# A nanobody against a bacterial cupin mannose-6-phosphate isomerase

## The starting design and its site

The starting design is a 126-residue nanobody (VHH) that sits against a bacterial mannose-6-phosphate isomerase of the cupin superfamily. All structures here are modelled, and every statement about binding is a prediction drawn from them, not a measurement.

Target sequence: MLPAANLVEAFERVTEYWSPKVIGRVNDQLLKAAKLKGELVWHAHDAEDELFYVVKGTLRIEFEDGATTLRQGDFLTVPKGVRHNPVADEECWILLIEPASTLHTGAETTDRTRSLEEQLR

Starting nanobody: QVQLQESGGGLVQAGGSLRLSCAASGGTDSIFLLAWFRQAPGKAREFAAGINWYDPDTDYEDSVKGRFTISRDNAKNTMYLQMNSLKPEDTAVYYCAAYLGTAFIRFSRPDRYDYWGKGTQVTVSS

Structure prediction before any mutation:
Amino acid sequence: MLPAANLVEAFERVTEYWSPKVIGRVNDQLLKAAKLKGELVWHAHDAEDELFYVVKGTLRIEFEDGATTLRQGDFLTVPKGVRHNPVADEECWILLIEPASTLHTGAETTDRTRSLEEQLR
Amino acid sequence: QVQLQESGGGLVQAGGSLRLSCAASGGTDSIFLLAWFRQAPGKAREFAAGINWYDPDTDYEDSVKGRFTISRDNAKNTMYLQMNSLKPEDTAVYYCAAYLGTAFIRFSRPDRYDYWGKGTQVTVSS
């Protein structure tokens, strides 16, 4: 029997802002849960599209030509190469869908804390 | 089919340290969670530590927090358990276990793990 995951339980394990936890997988795509508050940094992912889905709260994603505000239930895919800056004025819960990251260097201790840039590649 | 092989067990004095390894082979592409469970003589198997294969999320049983550190090297398909400040109560057979599902589960659920190693004995003398 295939077990189901629970989003409430998953978000209970997310105790730091901007620190996504992998909660699921579909082929080579990872589902990640994150809590956001404040502003990340401007960045782009060279090789990966990234989907943001708002579970709770409001997320504004700033782009070079404007901004898009996502409310509960909204989602948006940021295409590879597109510079963006996620901003959450109040605590916001999101799911991210993006390809699996590969740790090619075997850096065993880097797994404990992900940079904000790595989280949004 | 995933095969798991533990190593690094042995006899150690109280206060000492050991590092266990769990090497995974076979269909390892689908590993989602890895965990260490332990079973002391006459007791039920209990969760010790678990790690997510995709991020640094970990969990520990309360009695080992601060003393044990779980880690992994994905390039080598290997998980480790660094055990410091060992106590006689840590004496047990340590099993590594792999969960190959597609959705996160609580680390401590032994009934959810798909593959198990044969175990490695850790004996802590007082």
């Amino acid at each position: 029997m295939l077990p189901a995951a629970n989003l409430v339980e998953a978000f209970e394990r997310v105790t730091e802002y901007w620190s996504p936890k992998v909660i699921g997988r579909v082929n080579d795509q990872l589902l990640k849960a994150a809590k956001l508050k404040g502003e990340l940094v401007w960045h782009a992912h060279d090789a990966e599209d990234e989907l943001f889905y708002v579970v709770k709260g409001t997320l504004r994603i700033e782009f070079e030509d404007g901004a898009t505000t996502l409310r509960q239930g909204d989602f948006l895919t940021v295409p590879k190469g597109v510079r963006h800056n996620p901003v959450a004025d109040e605590e916001c819960w999101i799911l991210l869908i993006e390809p699996a990251s590969t740790l090619h260097t075997g850096a065993e201790t880097t797994d404990r804390t992900r940079s904000l840039e790595e989280q949004l590649r | 089919q995933v095969q798991l092989q533990e190593s690094g067990g042995g006899l150690v004095q109280a206060g000492g340290s050991l590092r266990l390894s769990c090497a995974a082979s076979g269909g390892t592409d689908s590993i989602f969670l890895l965990a260490w469970f332990r079973q002391a003589p006459g007791k039920a198997r209990e969760f010790a530590a678990g790690i997510n294969w995709y991020d640094p999320d970990t969990d520990y049983e309360d009695s080992v927090k601060g003393r044990f550190t779980i880690s992994r090297d994905n390039a080598k398909n290997t998980m480790y358990l660094q055990m410091n400040s060992l106590k006689p109560e840590d004496t047990a057979v340590y099993y590594c276990a792999a969960y190959l599902g597609t959705a996160f589960i609580r680390f401590s659920r032994p009934d959810r793990y798909d593959y198990w190693g044969k175990g490695t004995q850790v004996t802590v003398s007082s």

Residues are numbered sequentially along each chain, not by an antibody scheme.

The site centres on the target strand from K21 to R25. In the binder's CDR3, T102 and F104 form main-chain hydrogen bonds with the backbone of target R25 and I23. Binder F32 in CDR1 lies over the same strand, while N52 and D55 in CDR2 hydrogen bond to the backbone of target V22. On one flank, binder D57, T58, D59 and F107 gather around the target's helical R13. On the other, binder Y99, I105 and R112 rest against P3 in the target's N-terminal loop.

Each mutant is compared with the reference, the best design so far, which at first is the starting design.

## CDR2 and CDR3 along the strand and its flanks

The mutant P56W, D57E, R106I comes out about level with the reference in the prediction. E57 keeps the salt bridge to target R13 but no longer leans on K21. W56 only grazes target T110, where the proline lay against D111, and I106 gives up the salt bridge to target E9. These outer contacts appear dispensable, at least in this combination. The reference is unchanged.

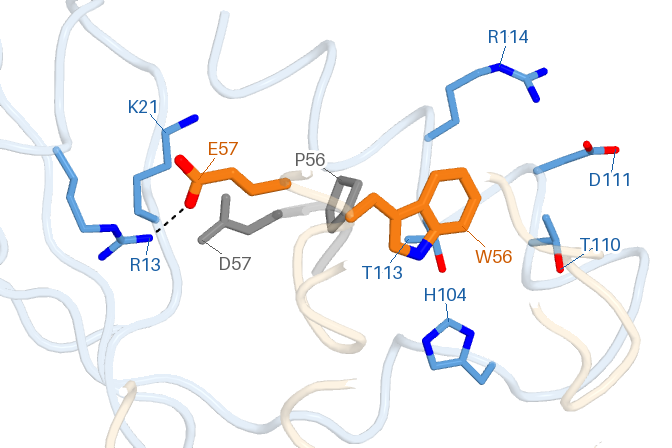
P56W and D57E near target R13, K21, T110 and D111, with old side chains in gray, new ones in orange and target residues in blue. Throughout, dashed lines are the polar contacts of just the one model drawn; the discussion ignores those that don't recur across predictions.

A103V with F104L is predicted to bind more tightly. The small A103 only skims the target, whereas V103 fits against target P3, A4 and A5. L104 loses the phenylalanine's contact with target R13 but keeps both the backbone hydrogen bond and the packing at I23. The binder moves, bringing its T102 against target R25. Fuller nonpolar contact with the N-terminal loop is a plausible cause, though the two mutations are not tested apart. Both are carried forward.

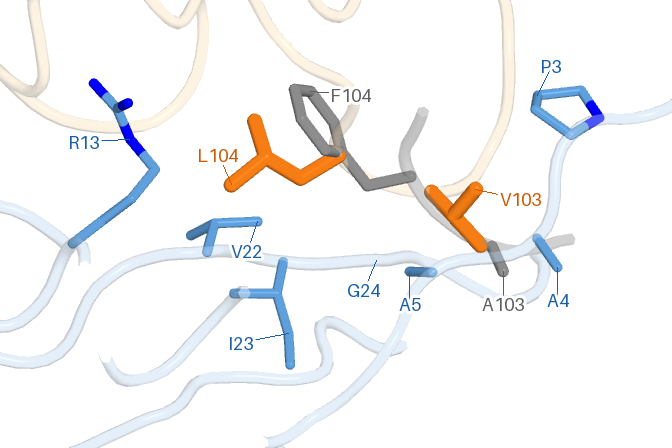
A103V and F104L beside target P3, A4, A5, R13 and I23.

T102S with F107I underperforms in silico. Serine retains the backbone bond to target R25 but, lacking threonine's methyl group, no longer presses against that residue. I107 does not hold the contact that the aromatic ring makes with target R13. The binder also settles differently, losing the bonds from its D57 and T58 to target R13 and from its N52 to target V22. The larger side chains may help seat the whole interface, and the reference keeps them.

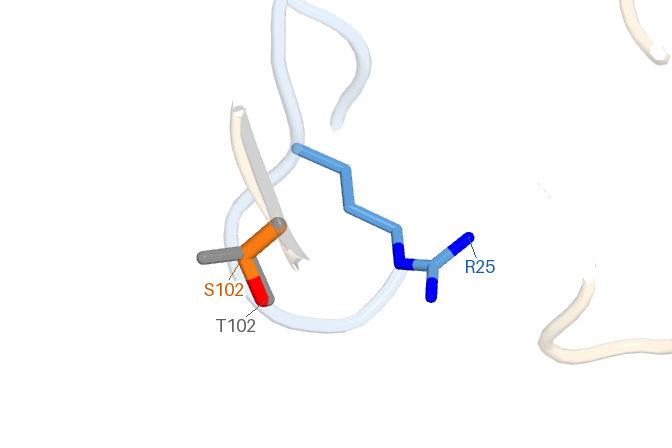
T102S next to target R25.

The combination D29E, W53E, V103M is predicted to bind far more weakly. The mutant cannot be placed reliably on the target, so its contacts are unknown. In the reference, D29 merely brushes target R25 and W53 has no lasting contact, while V103 is seated against target P3 to A5. A long methionine may not fit there, but either glutamate could also contribute. None is kept.

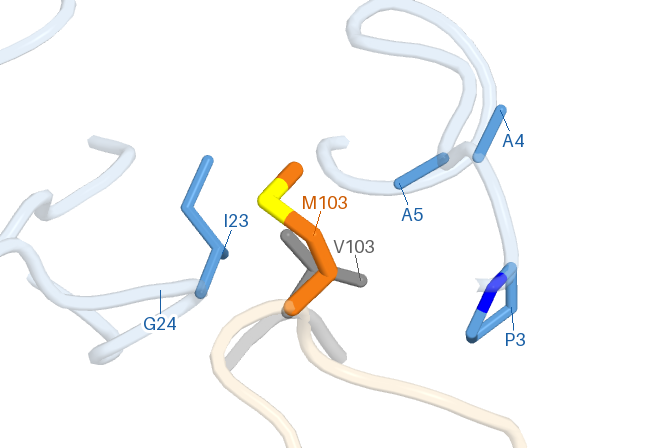
V103M with target P3, A4, A5, I23 and G24.

W53G, P56D and R112A together come out ahead in the prediction. In this comparison, binder positions 53 and 56 have no stable target contact before or after, and A112 drops the arginine's hydrogen bond to the backbone of target M1 and its contact with P3. The gains appear elsewhere as the binder repositions: its D57 forms a salt bridge with target K21 and its D59 with R13, although its S30 loses a backbone bond to target R25. Less bulk and a more negative charge may suit this basic site, but no single mutation can be credited. This mutant becomes the reference.

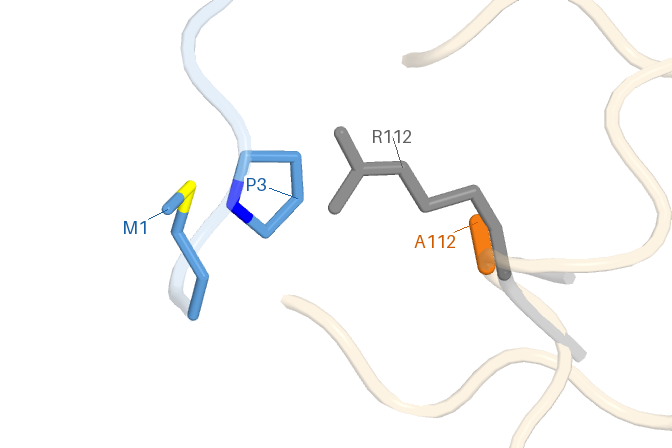
Binder mutation R112A near target M1 and P3.

## The strand from K21 to R25

The mutant Y54F, T58S, L104I is on a par with the reference by the score. F54 still covers target V22, R25 and L30, losing only the tyrosine's hydrogen bond to R25, which suggests that the ring matters more than the hydroxyl. S58 keeps its backbone bond to target R13, and I104 meets target I23 much as leucine does. These conservative changes are tolerated but not adopted.

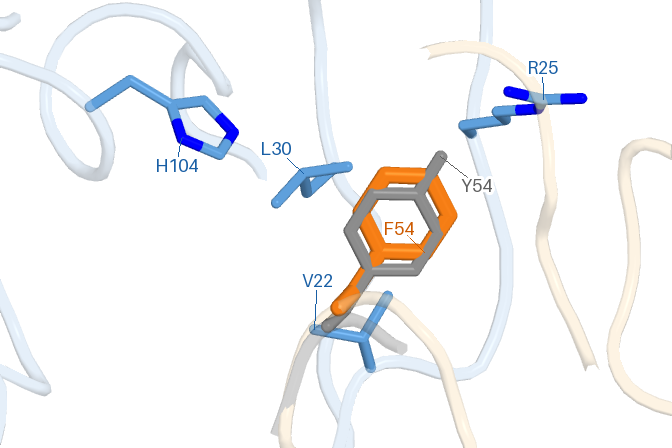
Y54F among target V22, R25 and L30.

D55V, D59W and G101E are jointly predicted to impair binding severely. No dependable placement emerges, so only the old contacts offer clues. D55 lies against target K21 and V22 and hydrogen bonds to the V22 backbone, which a valine side chain cannot do. Tryptophan cannot replace the salt bridge from D59 to target R13, and E101 adds a side chain where glycine passes close to target R25. Any of these could be costly, and the reference stands.

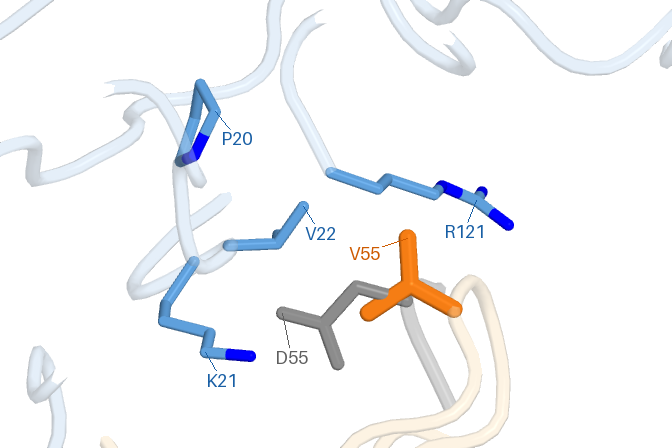
D55V, with the mutant laid onto the earlier design's pose, near target P20, K21 and V22.

G101W with L104I comes out far behind in the prediction. Glycine lightly touches target R25, whereas W101 lies against target L2 and P3. I104 preserves the backbone bond and packing at target I23, and it is also present in the level Y54F mutant, so suspicion falls on the tryptophan. The new contacts do not explain the loss; CDR3 may need glycine's small size or backbone freedom here. Neither mutation is kept.

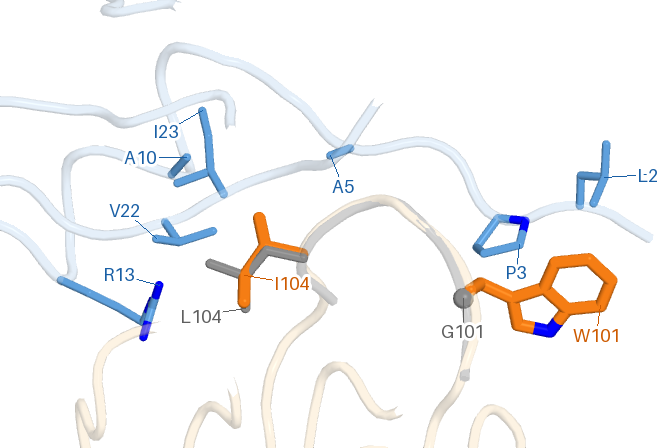
G101W and L104I with target L2, P3, V22 and I23.

## Around R13, R25 and the N-terminal loop

D29Y with D57S is inferior by the score. Binder position 29 goes from a glancing contact with target R25 to none that persists. D57 forms salt bridges with target R13 and K21, while the neutral S57 only grazes K21. Binder T58, D59 and F107 also lose interactions with target R13, suggesting that the carboxylate at 57 helps organize this cluster. The reference keeps both aspartates.

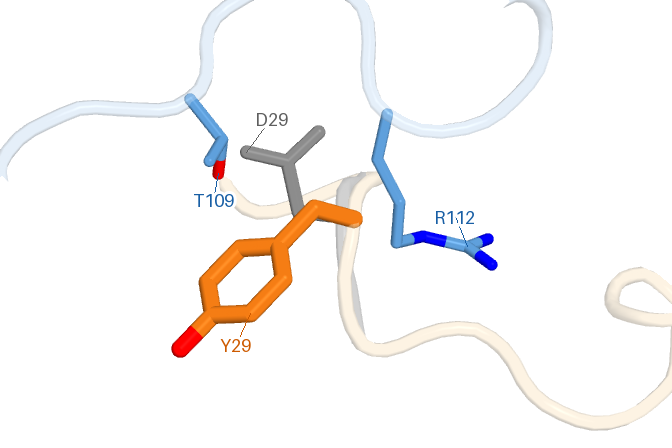
D29Y, with the old binder laid onto the new pose, near target T109 and R112.

The mutant S30V, N52D, V103P underperforms by a wide margin in silico. Its position on the target is too uncertain to read contacts from. In the reference, S30 sits at the edge of target R25, N52 hydrogen bonds to the backbone of target V22, and V103 meets target P3 to A5. Aspartate lacks asparagine's hydrogen-bond donor, and proline could distort CDR3 between two residues that pair with the target strand. Both explanations are tentative, and the mutant is set aside.

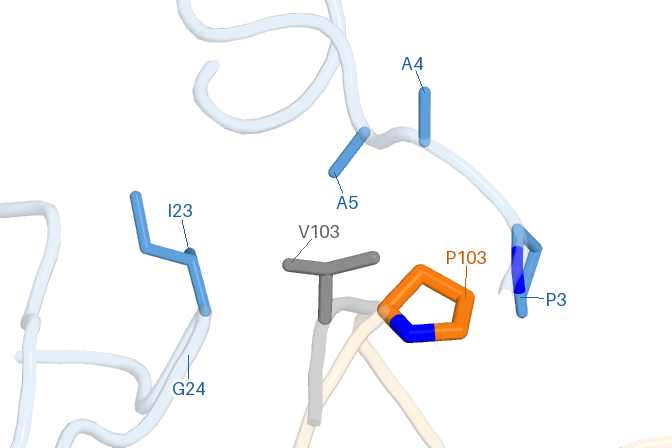
V103P beside target P3, A4, A5, I23 and G24.

With S30T, F32Y and D59N, the nanobody is predicted to bind much more weakly. Again there is no trustworthy model of the complex. F32 lies over target V22, I23 and G24, where an added hydroxyl might find neither room nor a partner. N59 removes the charge that pairs with target R13, and T30 alters a position with only slight contact to target R25. Their effects cannot be separated, and none is carried forward.

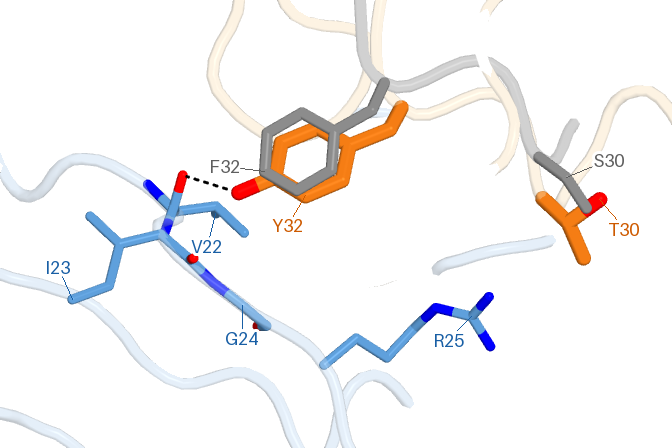
F32Y and S30T along target V22, I23, G24 and R25.

V103A with L104F, which restores the starting residues at both positions, comes out behind in the prediction. A103 holds on to target A5 but loses the valine's fit against P3 and A4. F104 keeps its interactions with target I23 and regains contact with R13, which apparently does not compensate. The valine and leucine pair is thus favored in this background too, and it stays.

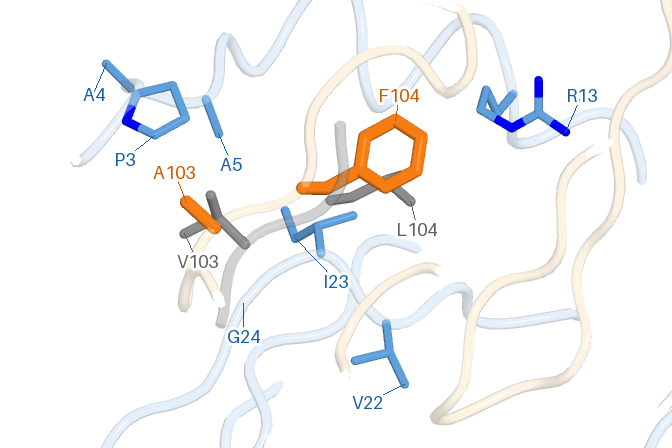
V103A and L104F near target P3, A4, A5, R13 and I23.

S30D with R106P is predicted to improve binding. Where serine only brushes target R25, D30 rests against it and makes a backbone hydrogen bond to it, and binder L100 gains a backbone bond to the same arginine. A negative charge may be welcome there, although no salt bridge is seen. R106 by now has only a faint contact with target E9, so little is lost when proline leaves it, and the proline may also stiffen CDR3. The pair enters the reference with the individual contributions unresolved.

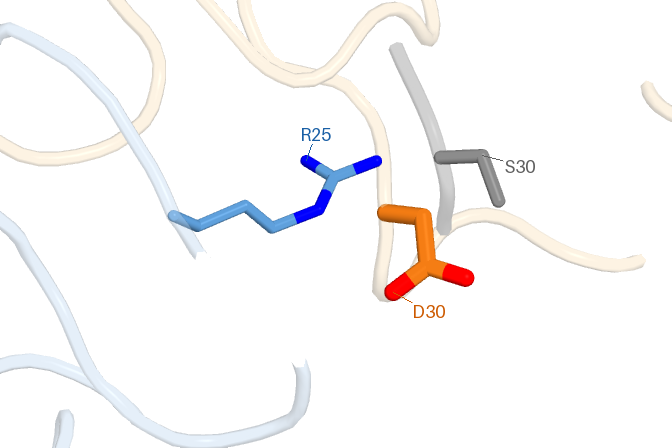
S30D next to target R25.

D57F with D59N is far inferior by the score. F57 lies against target R13 and K21 but cannot form the aspartate's salt bridge to R13, and N59 loses what is only a light touch on that arginine in this reference. Binder T58 and F107 also let go of target R13, and a new contact between binder Y54 and target R25 does not offset the losses. As with D57S, removing the charge at 57 seems to loosen the surrounding cluster. The reference is retained.

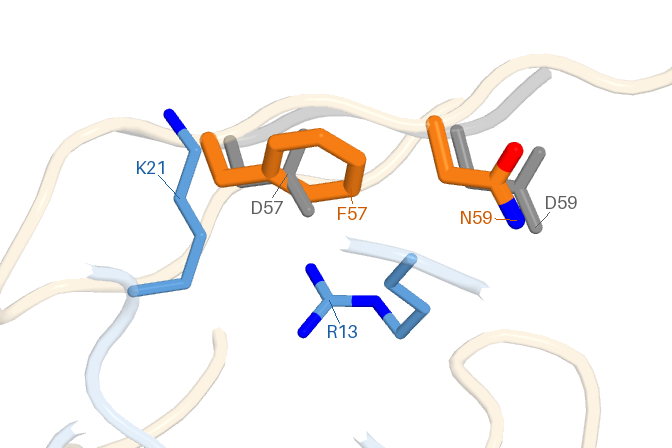
D57F and D59N with target R13 and K21.

G53S, L100S and I105M together leave predicted binding about the same. Binder position 53 still has no persistent target contact, and M105 rests on target P3 as isoleucine does. S100 only skims target R25, losing the backbone bond made by L100 at no evident net cost. These mutations are not adopted.

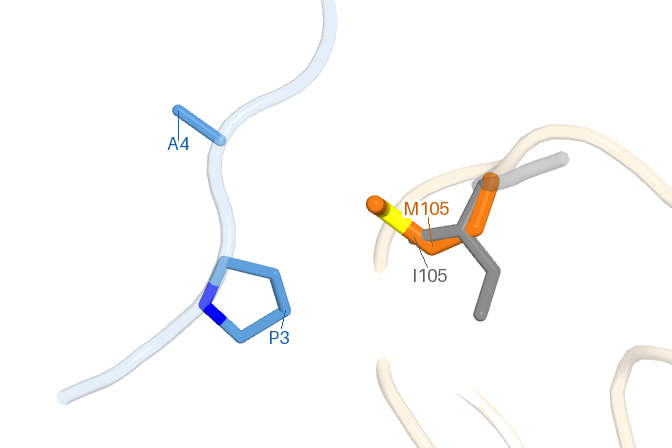
I105M beside target P3 and A4.

## The interface as a whole

The best design carries S30D, W53G, P56D, A103V, F104L, R106P and R112A. It is predicted to bind far more tightly than the starting design, and its interface is modelled with moderate confidence.

Final nanobody: QVQLQESGGGLVQAGGSLRLSCAASGGTDDIFLLAWFRQAPGKAREFAAGINGYDDDTDYEDSVKGRFTISRDNAKNTMYLQMNSLKPEDTAVYYCAAYLGTVLIPFSRPDAYDYWGKGTQVTVSS

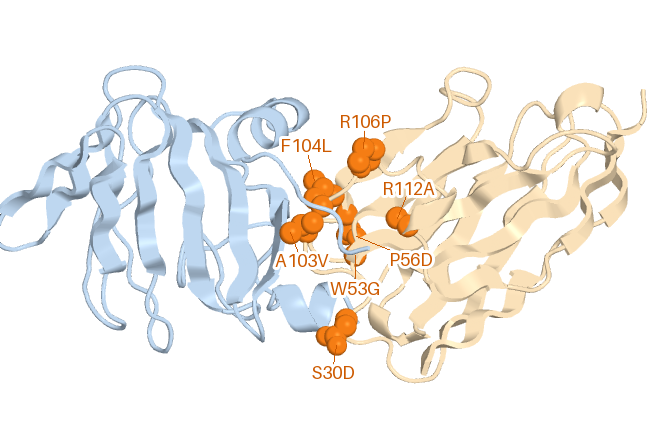
The whole final complex, with the target in pale blue, the binder in pale orange and the side chains that differ from the start as orange spheres.

The predictions favor a binder that pairs its CDR3 backbone with target I23 and R25 and fills the space beside target P3 to A5. In the binder, that means glycine at 101, threonine at 102, a compact valine at 103 and leucine or isoleucine at 104, with Y99 and a nonpolar residue at 105 against target P3. The favored designs cover the strand with F32 and an aromatic ring at 54, and keep N52 and D55 for hydrogen bonds to the backbone of target V22.

Around the target's arginines, the predictions favor acidic binder residues: a carboxylate at 57 facing target R13, supported by binder F107 and the backbone at 58, and an aspartate at 30, tested only alongside P106, by target R25. Binder positions 53, 56, 106 and 112 need no direct contact. The changes to avoid, each inferred from mutants with more than one mutation, are a neutral residue at 57 or 59, a large side chain at 101, methionine or proline at 103, and smaller side chains at 102 and 107.